# Reshaping an antibody interface on a Leyella leucine-rich repeat protein

The target is a leucine-rich repeat domain-containing protein from Leyella stercorea, possibly just one domain of it.

Target sequence: MFNKDKTTLIAYISKEKNYIIPNSVTNIGDGAFWDCESLTSINIPDGVTNIGNGAFLGCKLLTNINIPDGVTNIGNAAFCGCESLTSINIPNSVTAIGNWAFEECKNLPSKTKSDIINRFGKEAFDS

The site lies in loops, where the aromatic Trp34 and Trp100 sit among acidic residues such as Asp35, Glu37 and Glu103. The binder is an antibody Fv, numbered sequentially along each chain. Its residues carry a VH or VL label, and unlabelled residues are the target's.

Starting Fv: VH: EVQLVESGGGLVQPGGSLRLSCAASGFTSRYLAFHWVRQAPGKGLEWVASIYDGFGMTSYADSVKGRFTISADTSKNTAYLQMNSLRAEDTAVYYCARNNKDFGGSYYQYLSYWGQGTLVTVSS VL: DIQMTQSPSSLSASVGDRVTITCRASQSVNNKLAWYQQKPGKAPKLLIYSATNLHSGVPSRFSGSRSGTDFTLTISSLQPEDFATYYCQQSVKGLITFGQGTKVEIK

This is the structural model for those sequences.
Amino acid sequence: MFNKDKTTLIAYISKEKNYIIPNSVTNIGDGAFWDCESLTSINIPDGVTNIGNGAFLGCKLLTNINIPDGVTNIGNAAFCGCESLTSINIPNSVTAIGNWAFEECKNLPSKTKSDIINRFGKEAFDS
Amino acid sequence: EVQLVESGGGLVQPGGSLRLSCAASGFTSRYLAFHWVRQAPGKGLEWVASIYDGFGMTSYADSVKGRFTISADTSKNTAYLQMNSLRAEDTAVYYCARNNKDFGGSYYQYLSYWGQGTLVTVSS
Amino acid sequence: DIQMTQSPSSLSASVGDRVTITCRASQSVNNKLAWYQQKPGKAPKLLIYSATNLHSGVPSRFSGSRSGTDFTLTISSLQPEDFATYYCQQSVKGLITFGQGTKVEIK
């Protein structure tokens, strides 16, 4: 489900394991993939600048995600509960990460968690 | 001690409006959800709306979409339910409920704390 | 919308009986199911979360189980304080649905 000009992905309602977001999208809306528990991979288009609050909240089977250069903001709880996520690269363009953005990402390596904390503070995890 | 106290219930005519409040106290965790759940006399539980405080995310039952608005004031640890265009079938006890952090961050839907309820009666 | 069908609507049992209540989801909810107990004039009380996990302070005679989209609440030996109405509850994508309830009465 999209806004009028298809620049914002509002909600993904499919149960597919993989989804290709249209290249017109520049904004992943709040809760766009909330509880998409079948999703194992996702490709975020290069034009995306914002990942909204809770955008991937509860995507339990998502194993990796590439955040494109050009993303500046990752919202509160954006990847909270991505329990299978084993890697994430956060590009230098990201200047803001919301609270709890990576809470319950239990399979992230300790080094990845430390790098996120060093760059953005421990508020990205609820500790 | 954790406490939830609902207020704002009462008698209202069809088409009218009410605003319910849920004051929370004693919670030490941040970014918990508030939920409104109603129960018509002699009937079962019906979820109404949720706000995921600090996330800026809300959800509504189809039966209330467009008529009810949930909001929160994090500085007061209080949630509100603005109910407009009320109908007779909205008559119920309205409970406020919250999760806790014991279930991890991804389980905001498990309602471990409940208020006492406030009665809303929609009648001519 | 996910429908939750609870059965039976009511049952009569004696103290000491094993009681089972079932809840069927119309489509998969994974393990996102809870069970609540409600006594007349009182707010509901959480018993089971994530289909099988006992909430803090709930007696061990309560248990939950899952088989596909079928979920079961079991009371292994019914006690006088267990006569109440029981509800299942699911949540998917921030939408919450309760079953219609099962009233457990004294036989």
């Amino acid at each position: 489900m999209f806004n009028k000009d298809k620049t914002t992905l509002i909600a993904y309602i499919s149960k597919e394991k993989n989804y290709i977001i249209p290249n017109s999208v520049t904004n992943i809306g709040d809760g766009a993939f909330w509880d998409c528990e079948s999703l194992t991979s996702i490709n975020i288009p290069d034009g995306v600048t914002n990942i909204g609050n809770g955008a991937f909240l509860g995507c339990k089977l998502l194993t990796n995600i590439n955040i494109p250069d050009g993303v500046t903001n990752i919202g509160n709880a954006a990847f909270c509960g991505c329990e299978s996520l084993t890697s994430i690269n956060i590009p230098n363009s990201v200047t803001a990460i919301g609270n709890w953005a990576f809470e319950e990402c239990k399979n992230l390596p300790s080094k990845t968690k430390s790098d996120i904390i060093n760059r953005f503070g421990k508020e990205a995890f609820d500790s | 001690e954790v406490q939830l106290v609902e207020s704002g219930g009462g008698l209202v005519q069809p088409g009218g409006s009410l605003r319910l409040s849920c004051a929370a106290s004693g919670f030490t965790s941040r970014y918990l959800a508030f939920h409104w759940v109603r129960q018509a006399p002699g009937k079962g539980l019906e979820w109404v709306a949720s706000i995921y405080d600090g996330f800026g995310m809300t959800s509504y039952a189809d039966s209330v979409k467009g008529r009810f608005t949930i909001s929160a004031d994090t500085s007061k640890n209080t949630a509100y339910l603005q109910m407009n265009s009320l109908r007779a079938e909205d008559t119920a006890v309205y409970y406020c409920a919250r999760n806790n952090k014991d279930f991890g961050g991804s389980y905001y839907q498990y309602l471990s704390y409940w208020g006492q309820g406030t009665l809303v009666t929609v009648s001519s | 919308d996910i429908q939750m069908t609870q059965s039976p609507s009511s049952l009569s049992a004696s103290v000491g009986d094993r009681v089972t209540i079932t809840c069927r989801a119309s489509q998969s909810v994974n393990n996102k199911l809870a069970w609540y107990q409600q006594k007349p004039g009182k707010a509901p009380k959480l018993l089971i979360y994530s289909a099988t996990n006992l909430h803090s302070g709930v007696p061990s005679r309560f248990s939950g189980s899952r088989s596909g989209t079928d979920f079961t609440l079991t009371i292994s030996s019914l006690q006088p304080e267990d006569f109440a109405t029981y509800y299942c509850q699911q949540s998917v994508k921030g939408l919450i649905t309760f079953g219609q309830g099962t009233k457990v009465e004294i036989k």

All structures and binding effects here are computed, and none has been tested experimentally. Each mutant is built on and compared with the reference, the best design so far.

## 1. VH M57L/S106P and VL K93G

VH Met57 rests against Trp34, Asn53 and Gly54, VH Ser106 grazes Gly81 and Glu83, and VL Lys93 hydrogen-bonds to the Tyr12 backbone. The mutant is expected to be a stronger binder and becomes the reference.

VH Leu57 adds contact with Asp30, VH Pro106 brushes Cys80 and Glu104, and the VL Gly93 backbone bonds to Asp35. VH Tyr107 also gains Leu57, Gly81 and a hydrogen bond to Glu83. A closer overall fit seems likely, though no single mutation can be credited.

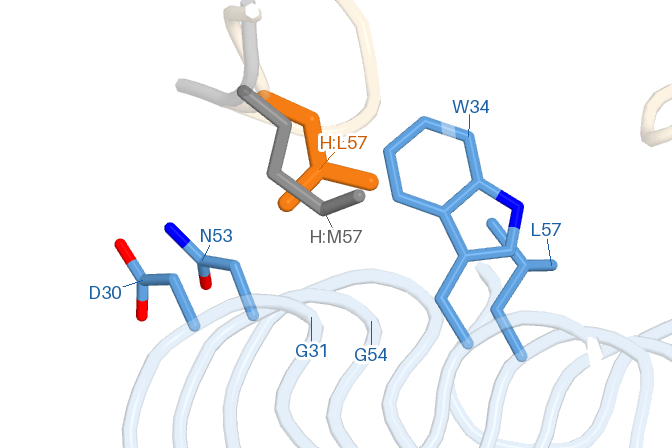
VH M57L near Asp30, Trp34 and Asn53, with the old side chain gray, the new one orange and target residues blue. In every panel, a dashed line is a polar contact in that particular model; the text counts only contacts that most of the models share.

## 2. VH F55E and VL V92H

In CDR-H2, VH Phe55 lies against Leu57, Ala77 and Trp100, while VL Val92 in CDR-L3 skims Asp35. A far weaker binder is expected. The model cannot place it reliably, but a carboxylate is probably ill suited to that hydrophobic patch.

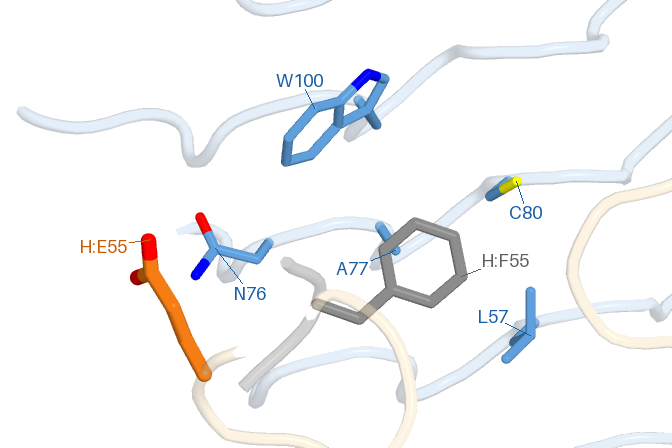
VH F55E, laid onto the reference pose, near Leu57, Ala77 and Trp100.

## 3. VH Y31L/G56E and VL G93L

VH Tyr31 just reaches Asp126, VH Gly56 grazes Asp30 and Asn53, and VL Gly93 makes its backbone bond to Asp35. This combination is expected to bind far more weakly, and its placement is uncertain. Repulsion from Asp30 or crowding at VL 93 could contribute.

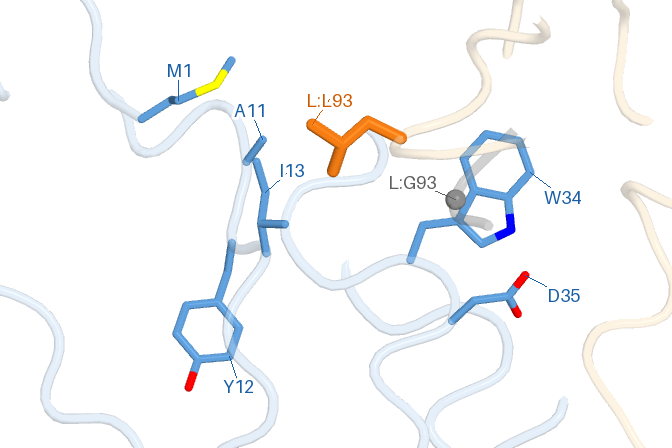
VL G93L near Ile13, Trp34 and Asp35.

## 4. VL S91K/G93L

Both positions face Asp35, VL Ser91 loosely and VL Gly93 through its backbone. The prediction is a much weaker binder.

VL Lys91 gains Trp34 and a salt bridge to Asp35, and VL Leu93 meets Ile13. However, the backbone bond disappears and VH Tyr108 loses its packing against Lys60. The new contacts apparently cannot compensate.

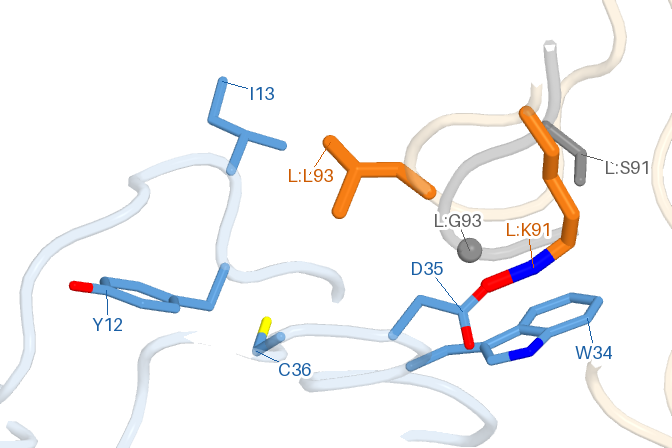
VL S91K/G93L near Ile13, Trp34 and Asp35.

## 5. VH F55D and VL S91N/G94P

VH Phe55 covers its hydrophobic patch, while VL Ser91 and VL Gly94 lightly touch Asp35 and Trp34, respectively. The mutant is expected to be far weaker, with no dependable binding mode. Charge at VH 55 is again a suspect, although proline could also distort CDR-L3.

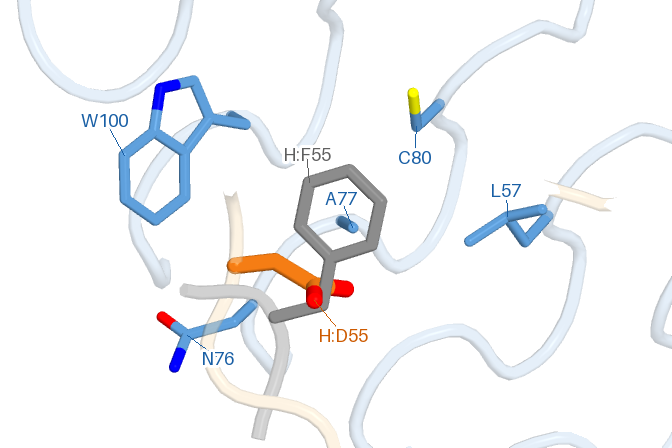
VH F55D near Leu57, Ala77 and Trp100.

## 6. VH G54L and VL V92N/G94L

These residues make only glancing contacts: VH Gly54 with Asn76 and Trp100, VL Val92 with Asp35, and VL Gly94 with Trp34. Weaker binding is expected.

VH Leu54 reaches Trp100, VL Leu94 reaches Trp34, and VL Asn92 brushes Lys15. But the Fv shifts, VH Arg30 and VH Phe55 lose Trp100, and VH Tyr107 loses Leu57. The added bulk seems to displace existing packing.

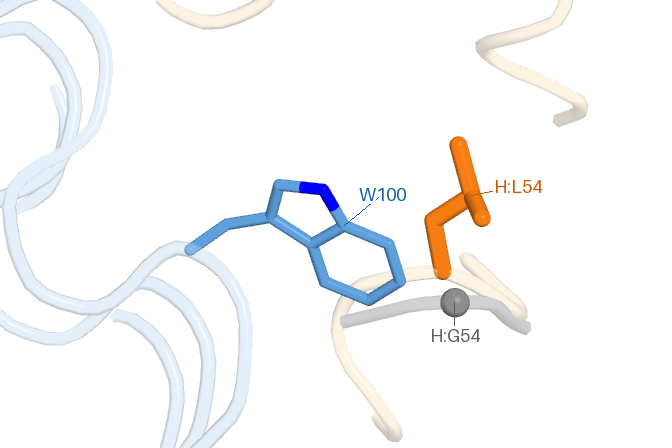
VH G54L beside Trp100.

## 7. VH F55K and VL G94I

The mutations remove the VH Phe55 ring from Leu57, Ala77 and Trp100 and enlarge VL Gly94 beside Trp34. The expected result is a far weaker binder, which cannot be positioned with confidence. Positive charge may suit VH 55 no better than negative, though every charged substitution there comes with other mutations.

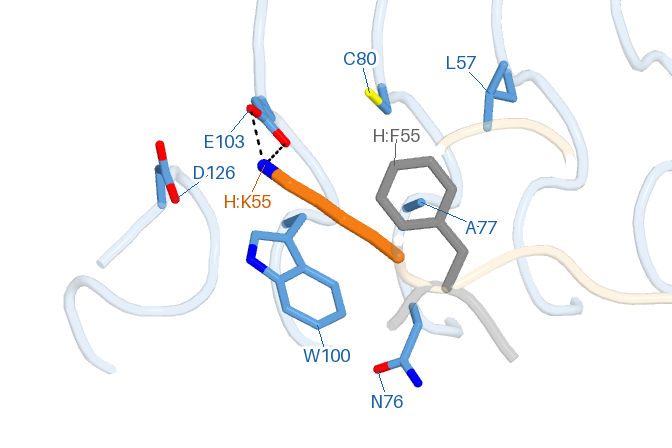
VH F55K near Ala77, Trp100 and Glu103.

## 8. VH Y108D and VL V92L

VH Tyr108 in CDR-H3 leans on and hydrogen-bonds to Lys60, while VL Val92 hardly reaches Asp35. This mutant is expected to be a stronger binder, so both mutations enter the reference.

The longer VL Leu92 sits snugly against Asp35, whereas VH Asp108 makes no persistent contact. Better packing is a plausible cause, but the two effects are not separated.

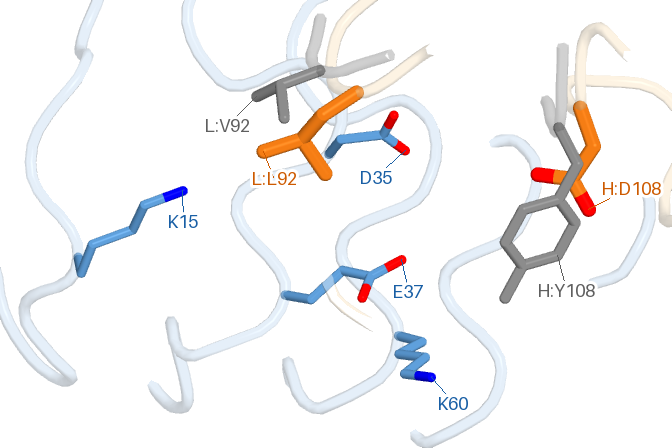
VH Y108D and VL V92L near Asp35, Glu37 and Lys60.

## 9. VH Y31R and VL N30G

VH Tyr31 now contacts Trp100 and hydrogen-bonds to Glu103, and VL Asn30 bonds to Glu37. Expected binding is about the same, and the reference stands.

VH Arg31 keeps Trp100 and forms a salt bridge with Glu103. VL Gly30 releases Glu37, VH Phe55 loses Leu57, and VH Tyr107 loses its Glu83 bond. Gains and losses may cancel.

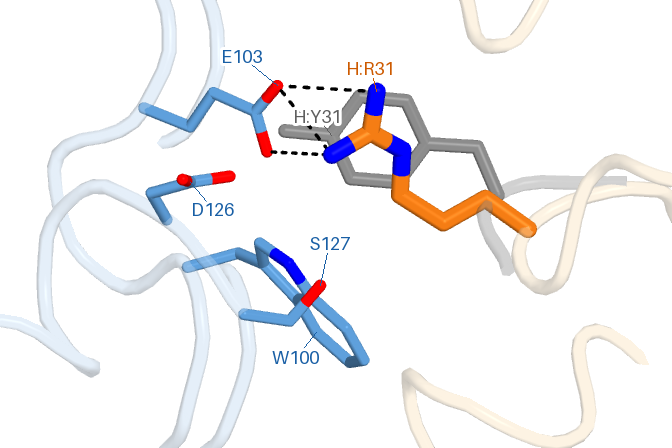
VH Y31R near Trp100 and Glu103.

## 10. VL L92Q/G93W

VL Leu92 and VL Gly93 hold Asp35 by side-chain packing and a backbone bond, respectively. Replacing them is expected to give a weaker binder.

VL Gln92 finds no lasting partner. VL Trp93 spreads over Ile13, Ser14 and Asp35 but lacks the backbone bond, suggesting that extra surface is a poor exchange for the original geometry.

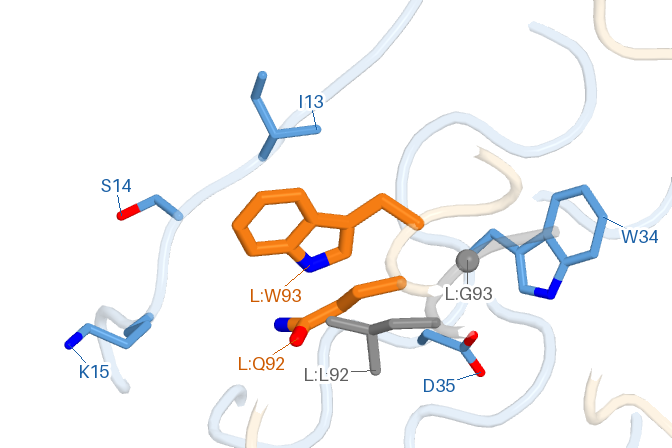
VL L92Q/G93W near Ile13, Ser14 and Asp35.

## 11. VH G56H and VL K32Y

VH Gly56 lies just within reach of Asp30 and Asn53, and VL Lys32 in CDR-L1 forms salt bridges with Asp35 and Glu37. The mutant is expected to be a much weaker binder. Its pose is unreliable, but losing the charge that complements this acidic pair is a likely cost.

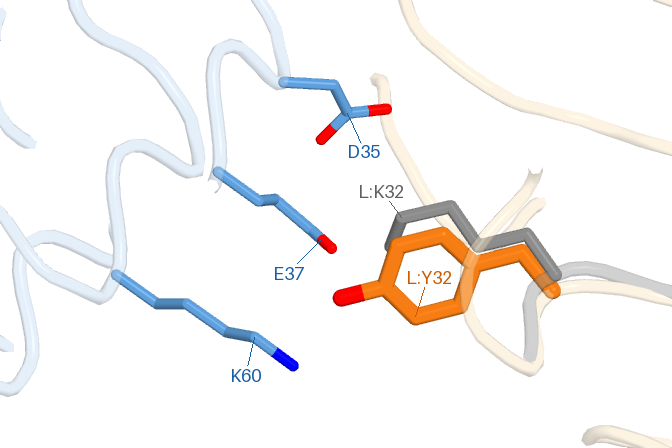
VL K32Y, laid onto the reference pose, near Asp35, Glu37 and Lys60.

## 12. VH L57D/P106A and VL G93N

VH Leu57 nestles against Asp30, Trp34 and Asn53, VH Pro106 contacts Glu104, and VL Gly93 bonds to Asp35. Far weaker binding is predicted, without a trustworthy pose. VH Asp57 would plausibly both remove hydrophobic cover from Trp34 and repel Asp30.

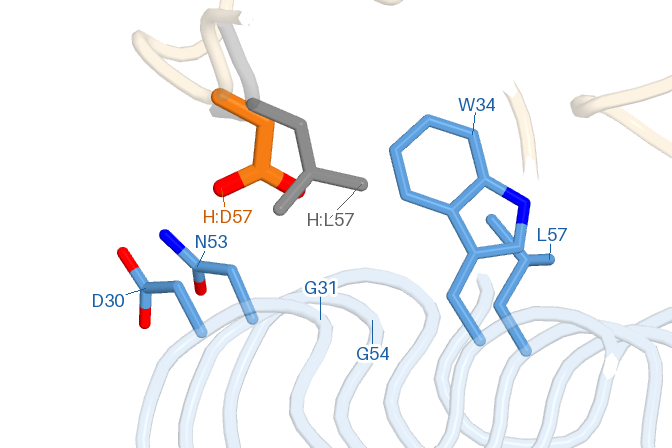
VH L57D, laid onto the reference pose, near Asp30, Trp34 and Asn53.

## 13. VH G56Q/P106R

VH Gly56 skims Asp30 and Asn53, while VH Pro106 rests on Glu104. The mutant is expected to be a comparable binder and is not carried forward.

VH Gln56 makes a backbone hydrogen bond with Asn53, and VH Arg106 pairs with Glu103 and Glu104. VH Phe55 again loses Leu57, and VH Tyr107 its Glu83 bond, perhaps offsetting those gains.

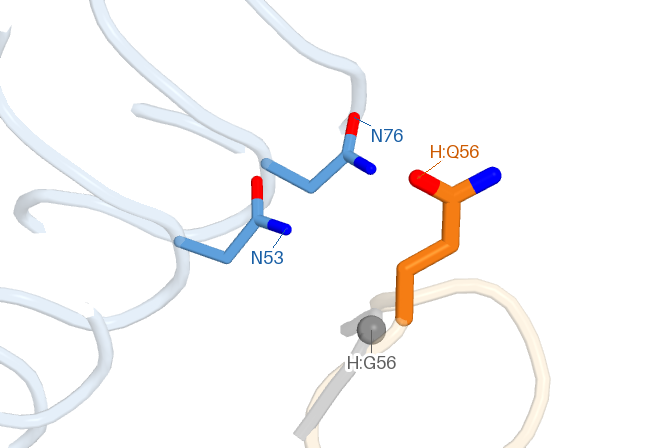
VH G56Q near Asn53 and Asn76.

## 14. VH F55Y/P106F/Y107F

VH Phe55 occupies its patch and VH Pro106 meets Glu104. VH Tyr107 covers Leu57, Gly58 and Gly81 and bonds to Glu83. Little change in binding is expected, so the reference stays.

VH Tyr55 retains Ala77 and Trp100 and adds a backbone hydrogen bond with Asn76. VH Phe106 meets Cys80, and VH Phe107 contacts Trp34, Leu57 and Cys80. Keeping the rings at VH 55 and VH 107 probably preserves what matters most.

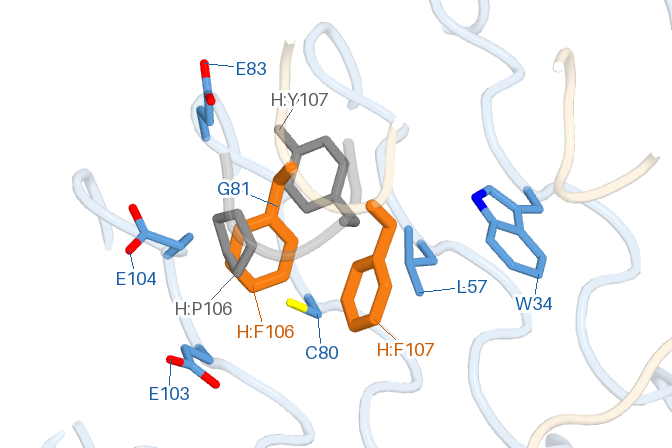
VH P106F/Y107F near Trp34, Leu57 and Cys80.

## 15. VH Y52P/P106S

VH Tyr52 lies against Trp34, and VH Pro106 against Glu104. Here a far weaker binder is expected.

VH Pro52 only grazes Trp34, and VH Ser106 has no stable contact. VH Tyr107 trades Glu83 for Cys80, and VL Leu92 leaves Asp35. Proline may distort CDR-H2, or the small serine may leave CDR-H3 less well supported.

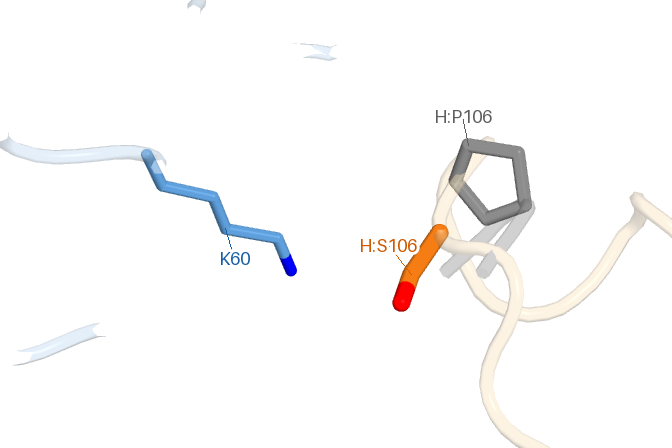
VH P106S near Lys60, with the old binder laid onto the new pose.

## 16. VH Y52N/F55Y

Both mutations are in CDR-H2, where VH Tyr52 contacts Trp34 and VH Phe55 contacts Leu57, Ala77 and Trp100. The mutant is expected to be a far stronger binder and becomes the reference.

VH Tyr55 keeps Ala77 and Trp100 while hydrogen-bonding to Glu103. VH Asn52 has no steady partner, and VH Tyr107 again trades Glu83 for Cys80. The new hydroxyl may help, but VH F55Y also appears in the unchanged mutant 14, and the contacts do not fully explain so large a gain.

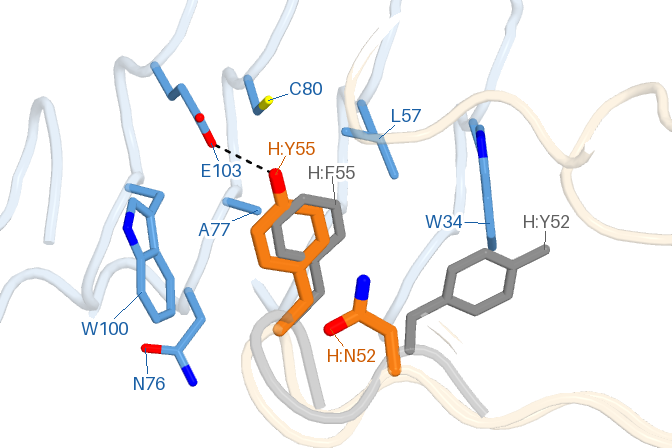
VH Y52N/F55Y near Trp34, Trp100 and Glu103.

## 17. VH R30N and VL N30G/H55L

VH Arg30 and VL His55 have no persistent target contacts, whereas VL Asn30 touches and hydrogen-bonds to Glu37. The mutant is expected to be a weaker binder.

VH Asn30 and VL Leu55 also stay clear, and VL Gly30 only brushes Glu37. VH Pro106 gains Glu103, and VH Tyr107 gains Glu83 and Glu104 but loses Gly58. Losing the Glu37 bond may cost something, although mutant 9 absorbs the same loss, possibly helped by its new salt bridge.

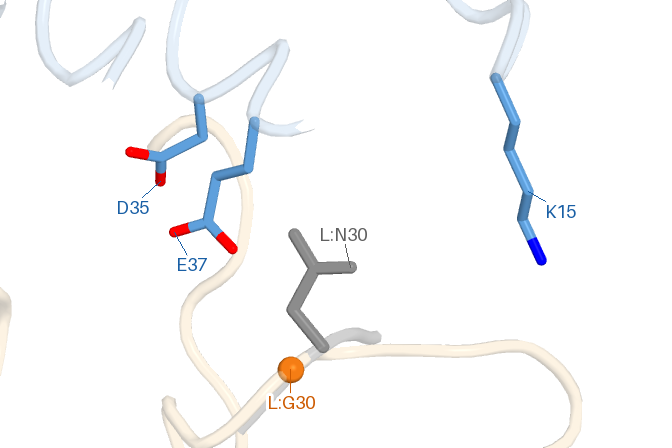
VL N30G near Lys15, Asp35 and Glu37.

## What the predictions favor

Mutant 16 is the best design, combining VH Y52N/F55Y/M57L/S106P/Y108D with VL V92L/K93G. Its interface is confidently modelled, and it is expected to be a far stronger binder than the starting Fv.

Final Fv: VH: EVQLVESGGGLVQPGGSLRLSCAASGFTSRYLAFHWVRQAPGKGLEWVASINDGYGLTSYADSVKGRFTISADTSKNTAYLQMNSLRAEDTAVYYCARNNKDFGGPYDQYLSYWGQGTLVTVSS VL: DIQMTQSPSSLSASVGDRVTITCRASQSVNNKLAWYQQKPGKAPKLLIYSATNLHSGVPSRFSGSRSGTDFTLTISSLQPEDFATYYCQQSLGGLITFGQGTKVEIK

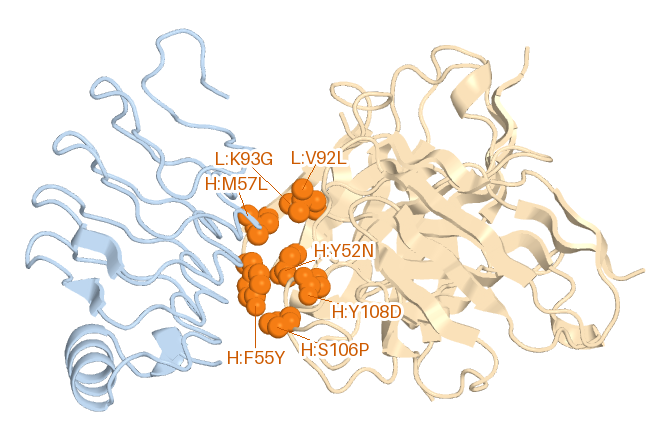
The final complex, with the target pale blue, the binder pale orange and side chains that differ from the start as orange spheres.

Because mutations always come in groups, these preferences are inferences. On VH, the predictions favor an aromatic ring at VH 55 against Ala77 and Trp100, with tyrosine also able to reach Glu103. They favor leucine at VH 57 against Trp34, and a ring at VH 107 over Leu57 and Cys80. VH 31 appears to want a side chain that reaches Trp100, either tyrosine or arginine, while VH 52 need not be aromatic.

On VL, the interface centers on Asp35 and Glu37. The predictions favor lysine at VL 32 for the salt bridges, leucine at VL 92 for packing, glycine at VL 93 for its backbone bond, and more tentatively asparagine at VL 30. Like charges remain close, VH Asp108 to Asp35 and VL Lys32 to Lys60, so the fit is imperfect.

The changes to avoid, according to the models, are charge at VH 55, acidic residues at VH 56 or VH 57, proline at VH 52, and larger residues in place of glycine at VH 54, VL 93 or VL 94.